# A nanobody against the ribonuclease P protein component

The target is the ribonuclease P protein component from Negativicutes: MVKRFTLPKCGRLCQTKSFQAVYRSGKSYTNKLLVLYVLPNRSGKRRIGFAAGKRLGPAVVRNRLKRLLREAYRLHQGEILNGVDLVLVARQPLVKAGQAQTTKAFLEICSKAKLMAEKL

The starting nanobody, numbered sequentially along its chain: QVQLQESGGGLVQPGGSLRLSCSASGSVSDIREMGWYRQALGKQRELVANITYSGTPLYIDSVKGRFTISRDNAKNMVYLQMNSLKPEDTAVYFCNAVKLTDVERLKLDDYWGQGTQVTVSS

The two are predicted to dock like this:
């Protein structure tokens, strides 16, 4: 006999817990500038969040860091595999980094995580 | 809430060693990064070292090769082994922990200990 109800149904609360689940249960990959958390999902889509802790500076600094990360993702998102939930976290050295350094670090960490899509 | 308690500070001669410890208690299950900051008299608090949950360290240049950060995730402890201490290392050392507290907005909160004094003088 198959159990009819085993886990909470997916919805807005499940989506919120999915980002918490990425932090708690996802594999982490780290380089000098970034931490990337990766959790496979069942939707076949890709979701990404960006975080910068308060210890990195005031809001203007943290918003700049998130913008650097979003832009690196925006320009290269077509190169990243689907079927994953991602959280990308700034580390202290990103405070002094520019867009080029951020983009390079993003692509390197995605390659380390085996998230780069095959082009051919 | 997360409470952090430092220990291991003290007075040491130049070239000496100290080991700082920090224990985390309270709501500790979501702590992902831990680290050490220091504040010398009349200066701003600065990063010394941090370490990710998976054990990847980061050091500022002035302490590389002399300081080693490590953590014990089962005990919620972070350690800073400080070797070859110099007078410029004199400061209050603060433990830091980073926790995700607003999952929808991906807000990270920082928690701080009260600090432990490290004094390096002859």
């Amino acid at each position: 006999m198959v159990k009819r109800f085993t886990l909470p149904k997916c919805g807005r609360l499940c989506q919120t817990k999915s980002f918490q689940a990425v932090y708690r249960s996802g594999k982490s990959y780290t380089n000098k500038l970034l931490v990337l958390y990766v959790l496979p999902n069942r939707s076949g889509k890709r979701r990404i969040g960006f975080a910068a802790g308060k210890r990195l500076g005031p809001a203007v600094v943290r918003n700049r860091l998130k913008r650097l990360l979003r832009e690196a993702y925006r320009l290269h998102q077509g190169e990243i595999l689907n079927g994953v939930d991602l959280v990308l976290v700034a580390r202290q050295p990103l405070v002094k980094a520019g867009q080029a350094q951020t983009t390079k670090a993003f692509l390197e960490i995605c390659s380390k995580a085996k998230l780069m899509a095959e082009k051919l | 809430q997360v409470q952090l308690q430092e220990s291991g500070g003290g007075l040491v001669q130049p070239g000496g060693s100290l080991r700082l410890s920090c224990s985390a208690s309270g709501s500790v299950s979501d702590i992902r990064e831990m680290g050490w900051y220091r504040q010398a008299l009349g200066k701003q608090r600065e990063l010394v070292a941090n370490i990710t949950y998976s054990g990847t360290p980061l050091y500022i240049d002035s302490v590389k090769g002399r300081f080693t950060i490590s953590r014990d995730n089962a005990k919620n402890m972070v350690y800073l082994q400080m070797n070859s201490l110099k007078p410029e290392d004199t400061a209050v050392y603060f433990c830091n922990a980073v926790k995700l507290t607003d999952v929808e907005r991906l807000k990270l909160d920082d928690y701080w200990g009260q600090g432990t004094q490290v004094t390096v003088s002859s």

All structures and outcomes here are computed predictions, and none has been tested experimentally.

## The CDR3 loop and its neighbours

The first variant changes binder aspartate 110 to glutamine and is predicted to be the weaker binder. Asp110, in CDR3, forms a salt bridge with target Arg55 and hydrogen-bonds to the backbone of Lys54 and Arg55. The variant cannot be placed reliably, perhaps because glutamine is both longer and uncharged.

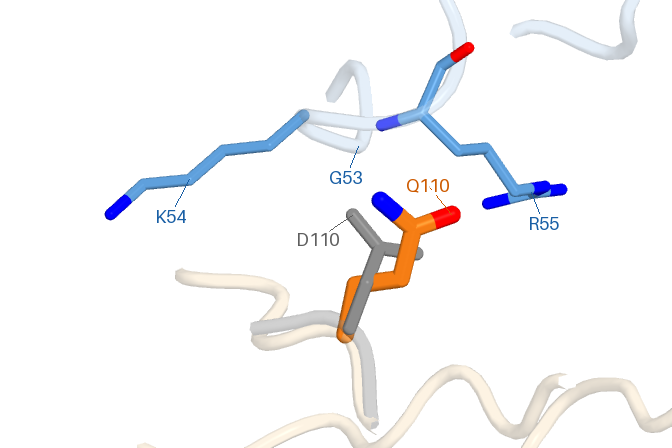
Aspartate 110 to glutamine, overlaid on the earlier pose near target Lys54 and Arg55, with the old side chain gray, the new one orange and target residues blue. Throughout, dashed lines are the polar contacts of just the one model drawn; the text goes by what most predictions agree on, which may be fewer bonds.

Incorporating leucine 58 to serine and leucine 106 to glutamate is expected to reduce affinity. Leu58, in CDR2, rests on target Pro93, while Leu106, in CDR3, lies against target Phe19, Gly49 and Phe50. No dependable binding geometry emerges. Burying a carboxylate among nonpolar groups is usually costly, but either substitution could be responsible.

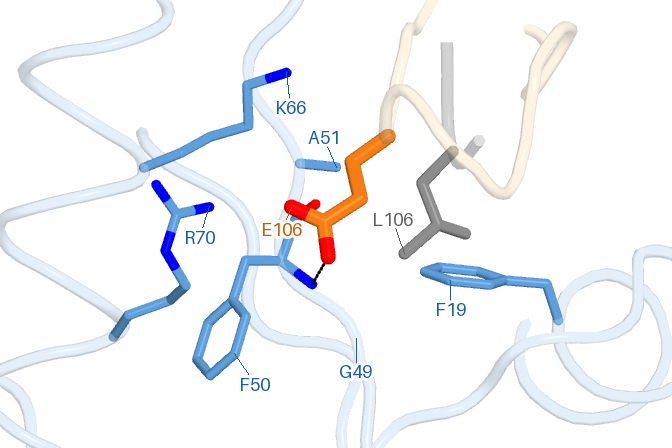
Leucine 106 to glutamate, with target Phe19, Gly49 and Phe50.

## Around the target's Tyr23 and Arg55

Here arginine 32 to isoleucine, in CDR1, keeps predicted binding steady. Isoleucine gives up the arginine's hydrogen bond to the backbone of target Tyr23 but still leans on that residue. Binder Asp30 gains a hydrogen bond to target Gln20 as binder Asn50 loses one to target Arg91, so the changes may cancel.

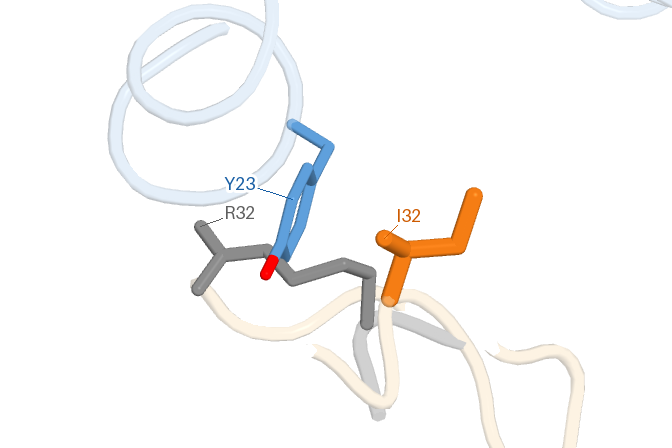
Arginine 32 to isoleucine beside target Tyr23, with the old binder overlaid on the new pose.

Modelled binding by the variant with arginine 32 to alanine and valine 98 to alanine trails that of the running best, still the starting design. Arg32 contacts target Tyr23, and Val98, in CDR3, contacts target Arg55. Shortening both plausibly removes too much packing, though the variant's placement is too uncertain to show this.

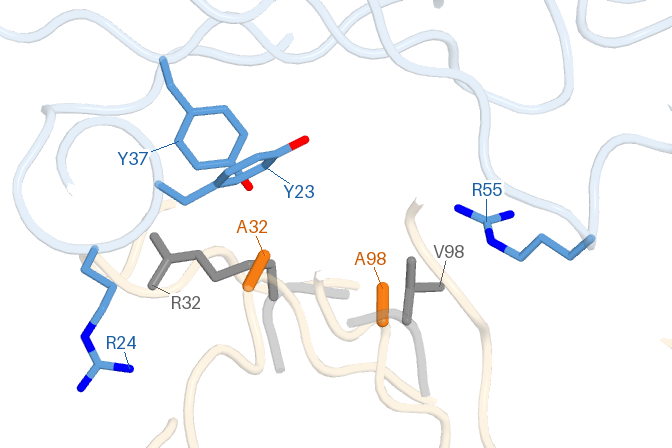
Arginine 32 to alanine and valine 98 to alanine, with target Tyr23, Arg24 and Arg55.

Aspartate 30 to asparagine, together with arginine 32 to isoleucine, is predicted to be binding-neutral. The CDR1 salt bridge to target Arg24 disappears, but Asn30 hydrogen-bonds to target Tyr23, and Ile32 reaches target Tyr37 through its backbone. That salt bridge appears replaceable.

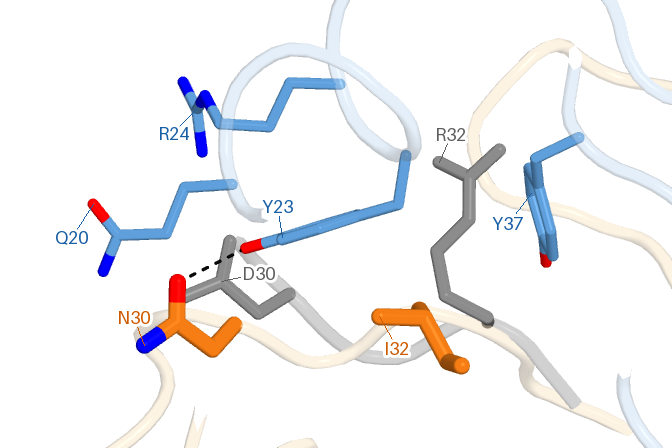
Aspartate 30 to asparagine and arginine 32 to isoleucine, with target Tyr23, Arg24 and Tyr37.

The aspartate 110 to asparagine variant is predicted to bind less avidly than the running best, and it settles into no trustworthy pose. Asparagine keeps the size of aspartate but cannot form its salt bridge with target Arg55. Taken with the glutamine result, this suggests that the charge itself matters.

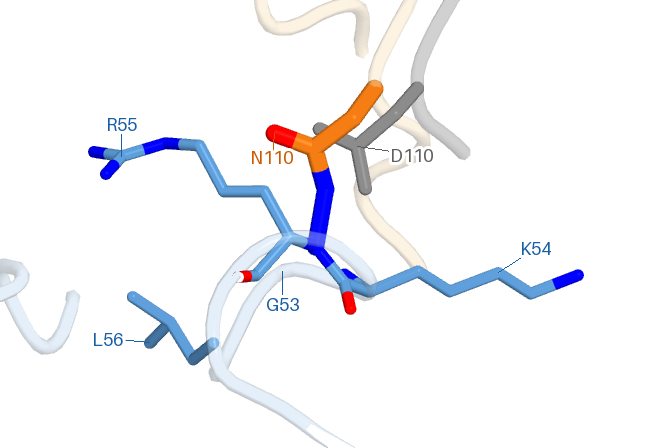
Aspartate 110 to asparagine, with target Lys54 and Arg55.

Built from the running best, the leucine 108 to histidine variant is computed to be neither stronger nor weaker. In CDR3, Leu108 spans target Tyr23, Ala51, Ala52 and Gly53. Histidine keeps only Tyr23 but adds a hydrogen bond to it, which may offset the lost packing. The starting design remains the running best.

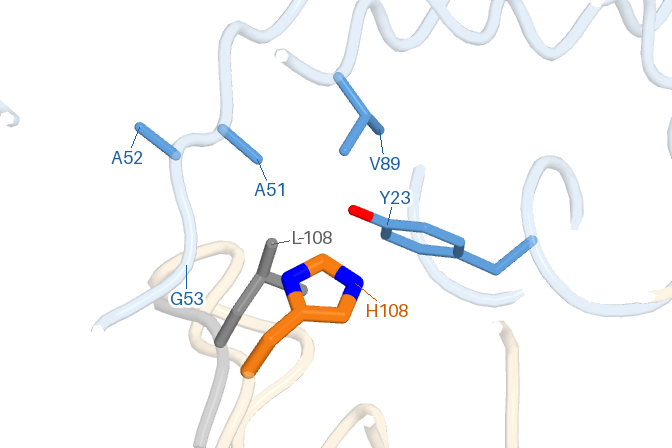
Leucine 108 to histidine, with target Tyr23, Ala51, Ala52 and Gly53.

## CDR2 and CDR1 along the target's strand and helix

Incorporating serine 54 to aspartate is predicted to boost affinity. This CDR2 serine only grazes target Ser28 and Thr30, whereas aspartate hydrogen-bonds to Thr30, and binder Arg32 gains contact with target Arg24. A carboxylate accepts hydrogen bonds well and probably suits so basic a target. The variant becomes the running best.

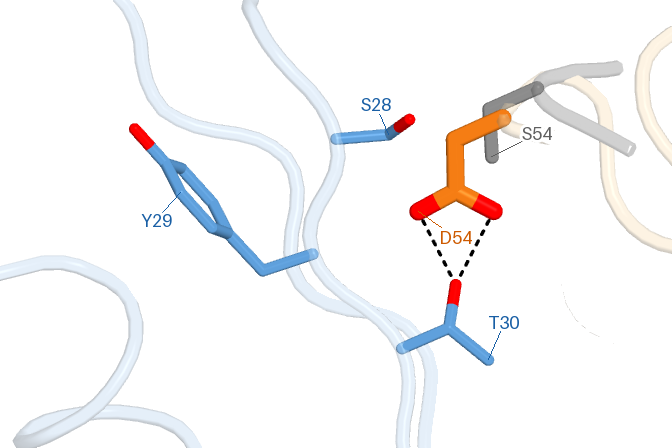
Serine 54 to aspartate, with target Ser28 and Thr30.

Here serine 29 to phenylalanine raises predicted binding and is carried forward. The CDR1 serine has no lasting contact with the target, and the ring just brushes target Arg24. Aromatic rings pair well with arginine, but so light a touch does not fully explain the gain.

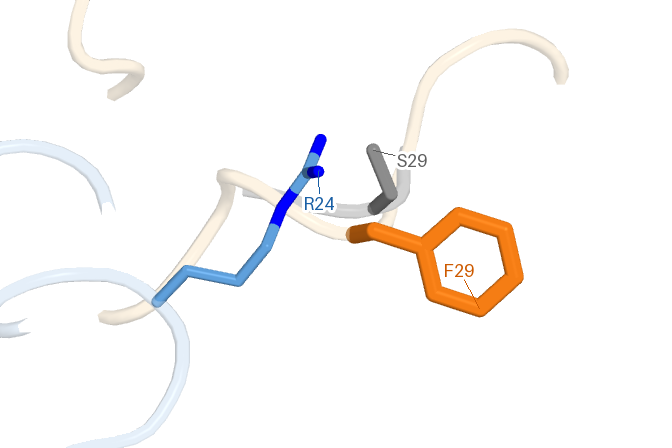
Serine 29 to phenylalanine, with target Arg24.

Computed binding by the variant with leucine 58 to tyrosine and valine 98 to isoleucine falls far behind that of the running best. Leu58 sits against target Arg91 and Pro93, and Val98 against target Arg55. Both side chains grow, but without a credible model of the complex, neither can be singled out.

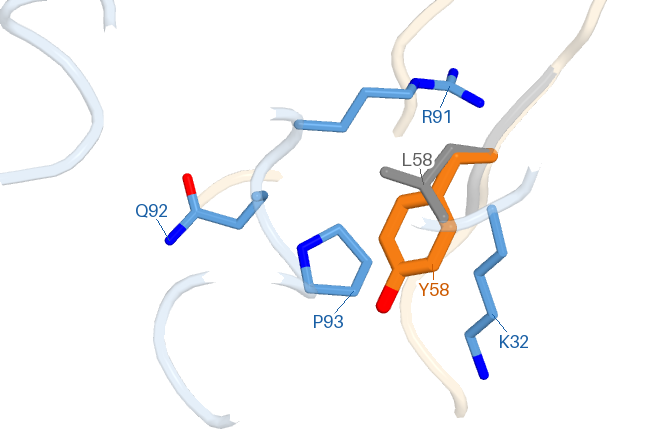
Leucine 58 to tyrosine, overlaid on the earlier pose near target Lys32, Arg91 and Pro93.

Arginine 32 to threonine is expected to be binding-neutral and is not retained. Arg32 now touches target Tyr23, Arg24 and Tyr37, while threonine keeps only Tyr37. The arginine's extra contacts seem to be worth little, perhaps because they bring a positive charge close to a basic surface.

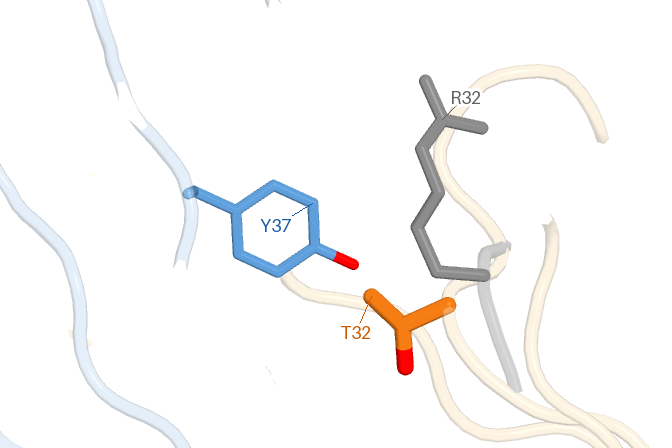
Arginine 32 to threonine beside target Tyr37, with the old binder overlaid on the new pose.

The variant with leucine 58 to tyrosine alone is expected to bind less avidly than the running best. The ring keeps target Arg91 and exchanges Pro93 for Lys32, while binder Arg32 loses its hydrogen bond to the backbone of target Tyr23. In this pose, the larger side chain may disturb the fit elsewhere.

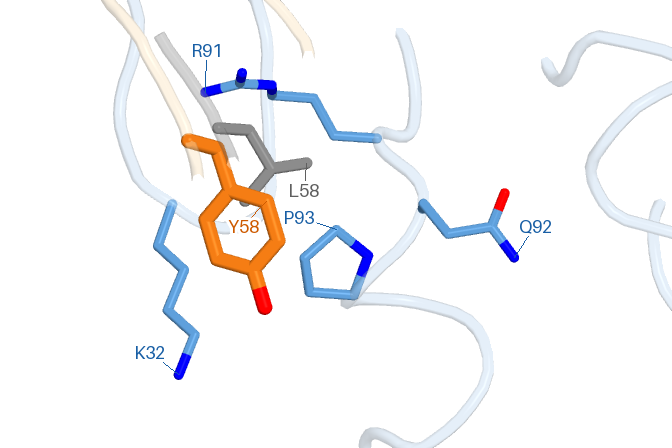
Leucine 58 to tyrosine, with target Lys32, Arg91 and Pro93.

The glutamate 33 to tyrosine variant, built from the running best, is predicted to be by far the weaker binder. Glu33, in CDR1, forms a salt bridge with target Arg55, and the variant finds no convincing position on the target. Lost charge, added bulk or both could account for this.

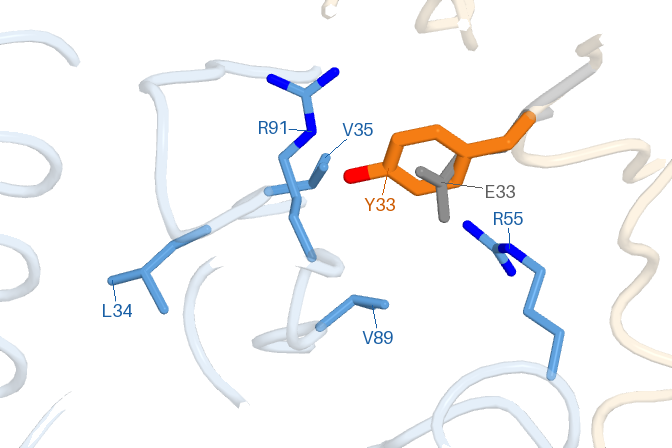
Glutamate 33 to tyrosine, overlaid on the earlier pose near target Val35, Arg55 and Arg91.

## CDR3 beside the target's Phe19, and the surrounding loops

Incorporating arginine 32 to threonine and valine 103 to alanine is expected to boost affinity greatly, giving a new running best. Like the valine, Ala103 in CDR3 touches target Gln20, but its backbone also hydrogen-bonds to that of target Phe19. Thr32 rests on target Tyr23. The nanobody shifts, bringing new hydrogen bonds from binder Phe29, Glu33 and Thr52 to target Arg24, Tyr37 and Ser28 respectively, while binder Asp30 loses its salt bridge.

A smaller side chain may let the CDR3 backbone approach more closely. Since the threonine substitution alone is predicted to be neutral, the alanine probably matters, although it may need the threonine as a partner.

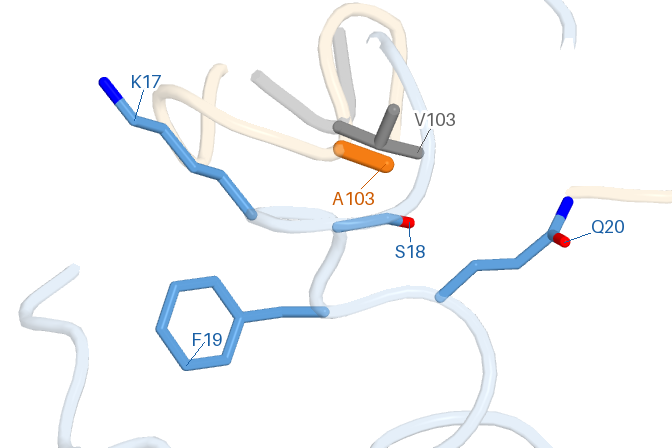
Valine 103 to alanine, with target Phe19 and Gln20.

Here proline 57 to leucine sharply lowers predicted binding. The CDR2 proline only skims target Thr30, and leucine makes no consistent contact. The nanobody moves, breaking the hydrogen bonds from binder Asp30 to target Gln20 and from binder Glu33 to target Tyr37. Proline restricts the backbone, so its likely role is to hold CDR2 in shape.

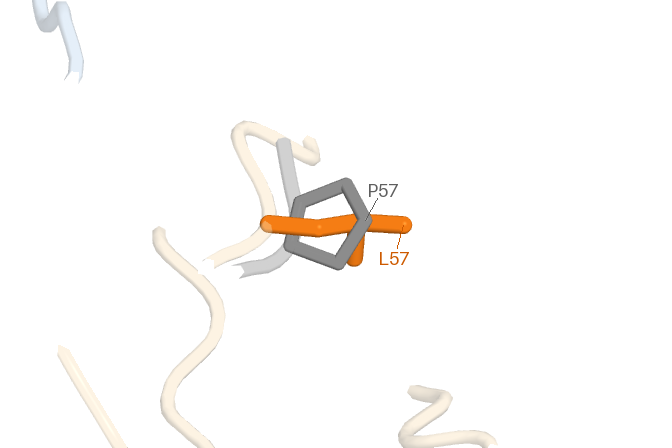
Proline 57 to leucine, with the old binder overlaid on the new pose and no target residue near enough to draw.

Modelled binding by the valine 98 to isoleucine variant resembles that of the running best, which is kept. The extra carbon turns a glancing contact with target Arg55 into proper packing, but binder Glu33 loses its salt bridge to that arginine. The two effects may balance.

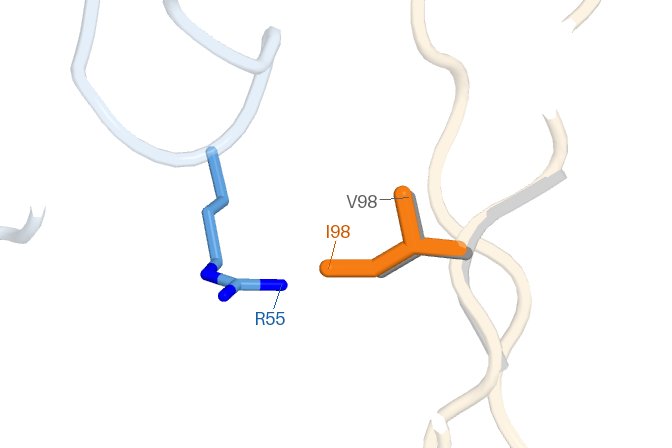
Valine 98 to isoleucine, with target Arg55.

Leucine 58 to tyrosine, made on the present running best, is a predicted gain for binding and is carried forward. Leucine now touches only target Arg91, whereas the ring also reaches Asn31 and Lys32. Binder Leu108 gains contact with target Ala51, although Glu33 loses its salt bridge to target Arg55. The same substitution is computed to be unfavorable in the earlier pose, so the shift probably lets the ring add packing without sacrificing a contact with target Pro93.

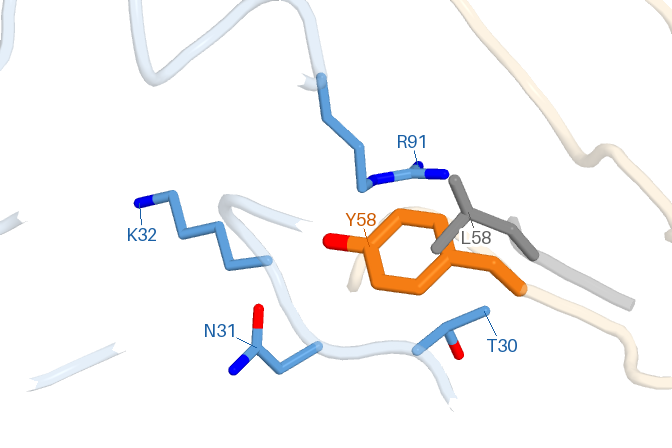
Leucine 58 to tyrosine, with target Asn31, Lys32 and Arg91.

The variant with phenylalanine 29 to valine and aspartate 110 to asparagine is predicted to bind less avidly than the running best. Phe29 lies against target Arg24 and hydrogen-bonds to it through the backbone, and valine loses both interactions. Asn110 still hydrogen-bonds to target Arg55 but forfeits the salt bridge. Earlier variants suggest that either change could contribute.

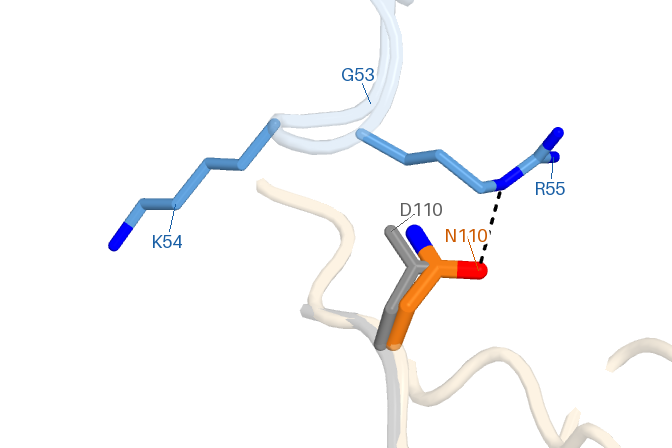
Aspartate 110 to asparagine, with target Lys54 and Arg55.

## The whole interface

The best design carries serine 29 to phenylalanine, arginine 32 to threonine, serine 54 to aspartate, leucine 58 to tyrosine and valine 103 to alanine. It is predicted to bind far better than the starting nanobody, with a confidently modelled interface.

Its sequence is: QVQLQESGGGLVQPGGSLRLSCSASGSVFDITEMGWYRQALGKQRELVANITYDGTPYYIDSVKGRFTISRDNAKNMVYLQMNSLKPEDTAVYFCNAVKLTDAERLKLDDYWGQGTQVTVSS

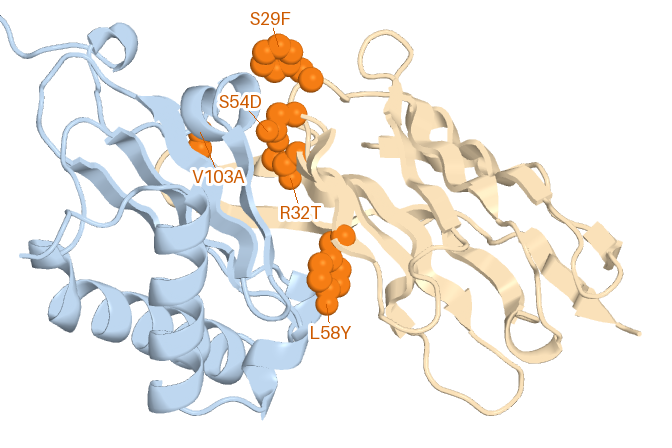
The final complex, with the target pale blue, the binder pale orange and the side chains that differ from the start as orange spheres.

The predictions favor a binder that meets the target's basic patch with acidic side chains, above all Asp110 against target Arg55, alongside Asp109 against target Lys54. Nonpolar Leu106 covers the surface around target Phe19 and Phe50, and a small Ala103, paired with Thr32, accompanies backbone bonding to Phe19. In CDR2, Asp54 joins Thr52 and Thr56 in hydrogen-bonding to target Ser28. Aromatic rings suit binder position 29, against target Arg24, and position 58, against target Lys32 and Arg91, though the latter helps only in the shifted pose.

Binder positions 30, 32, 98 and 108 tolerate some change. The predictions disfavor neutral amides at 110, tyrosine at 33 and leucine in place of Pro57. Less certainly, because the evidence comes from paired substitutions, they also disfavor a charge at 106 and trimming both 32 and 98 to alanine.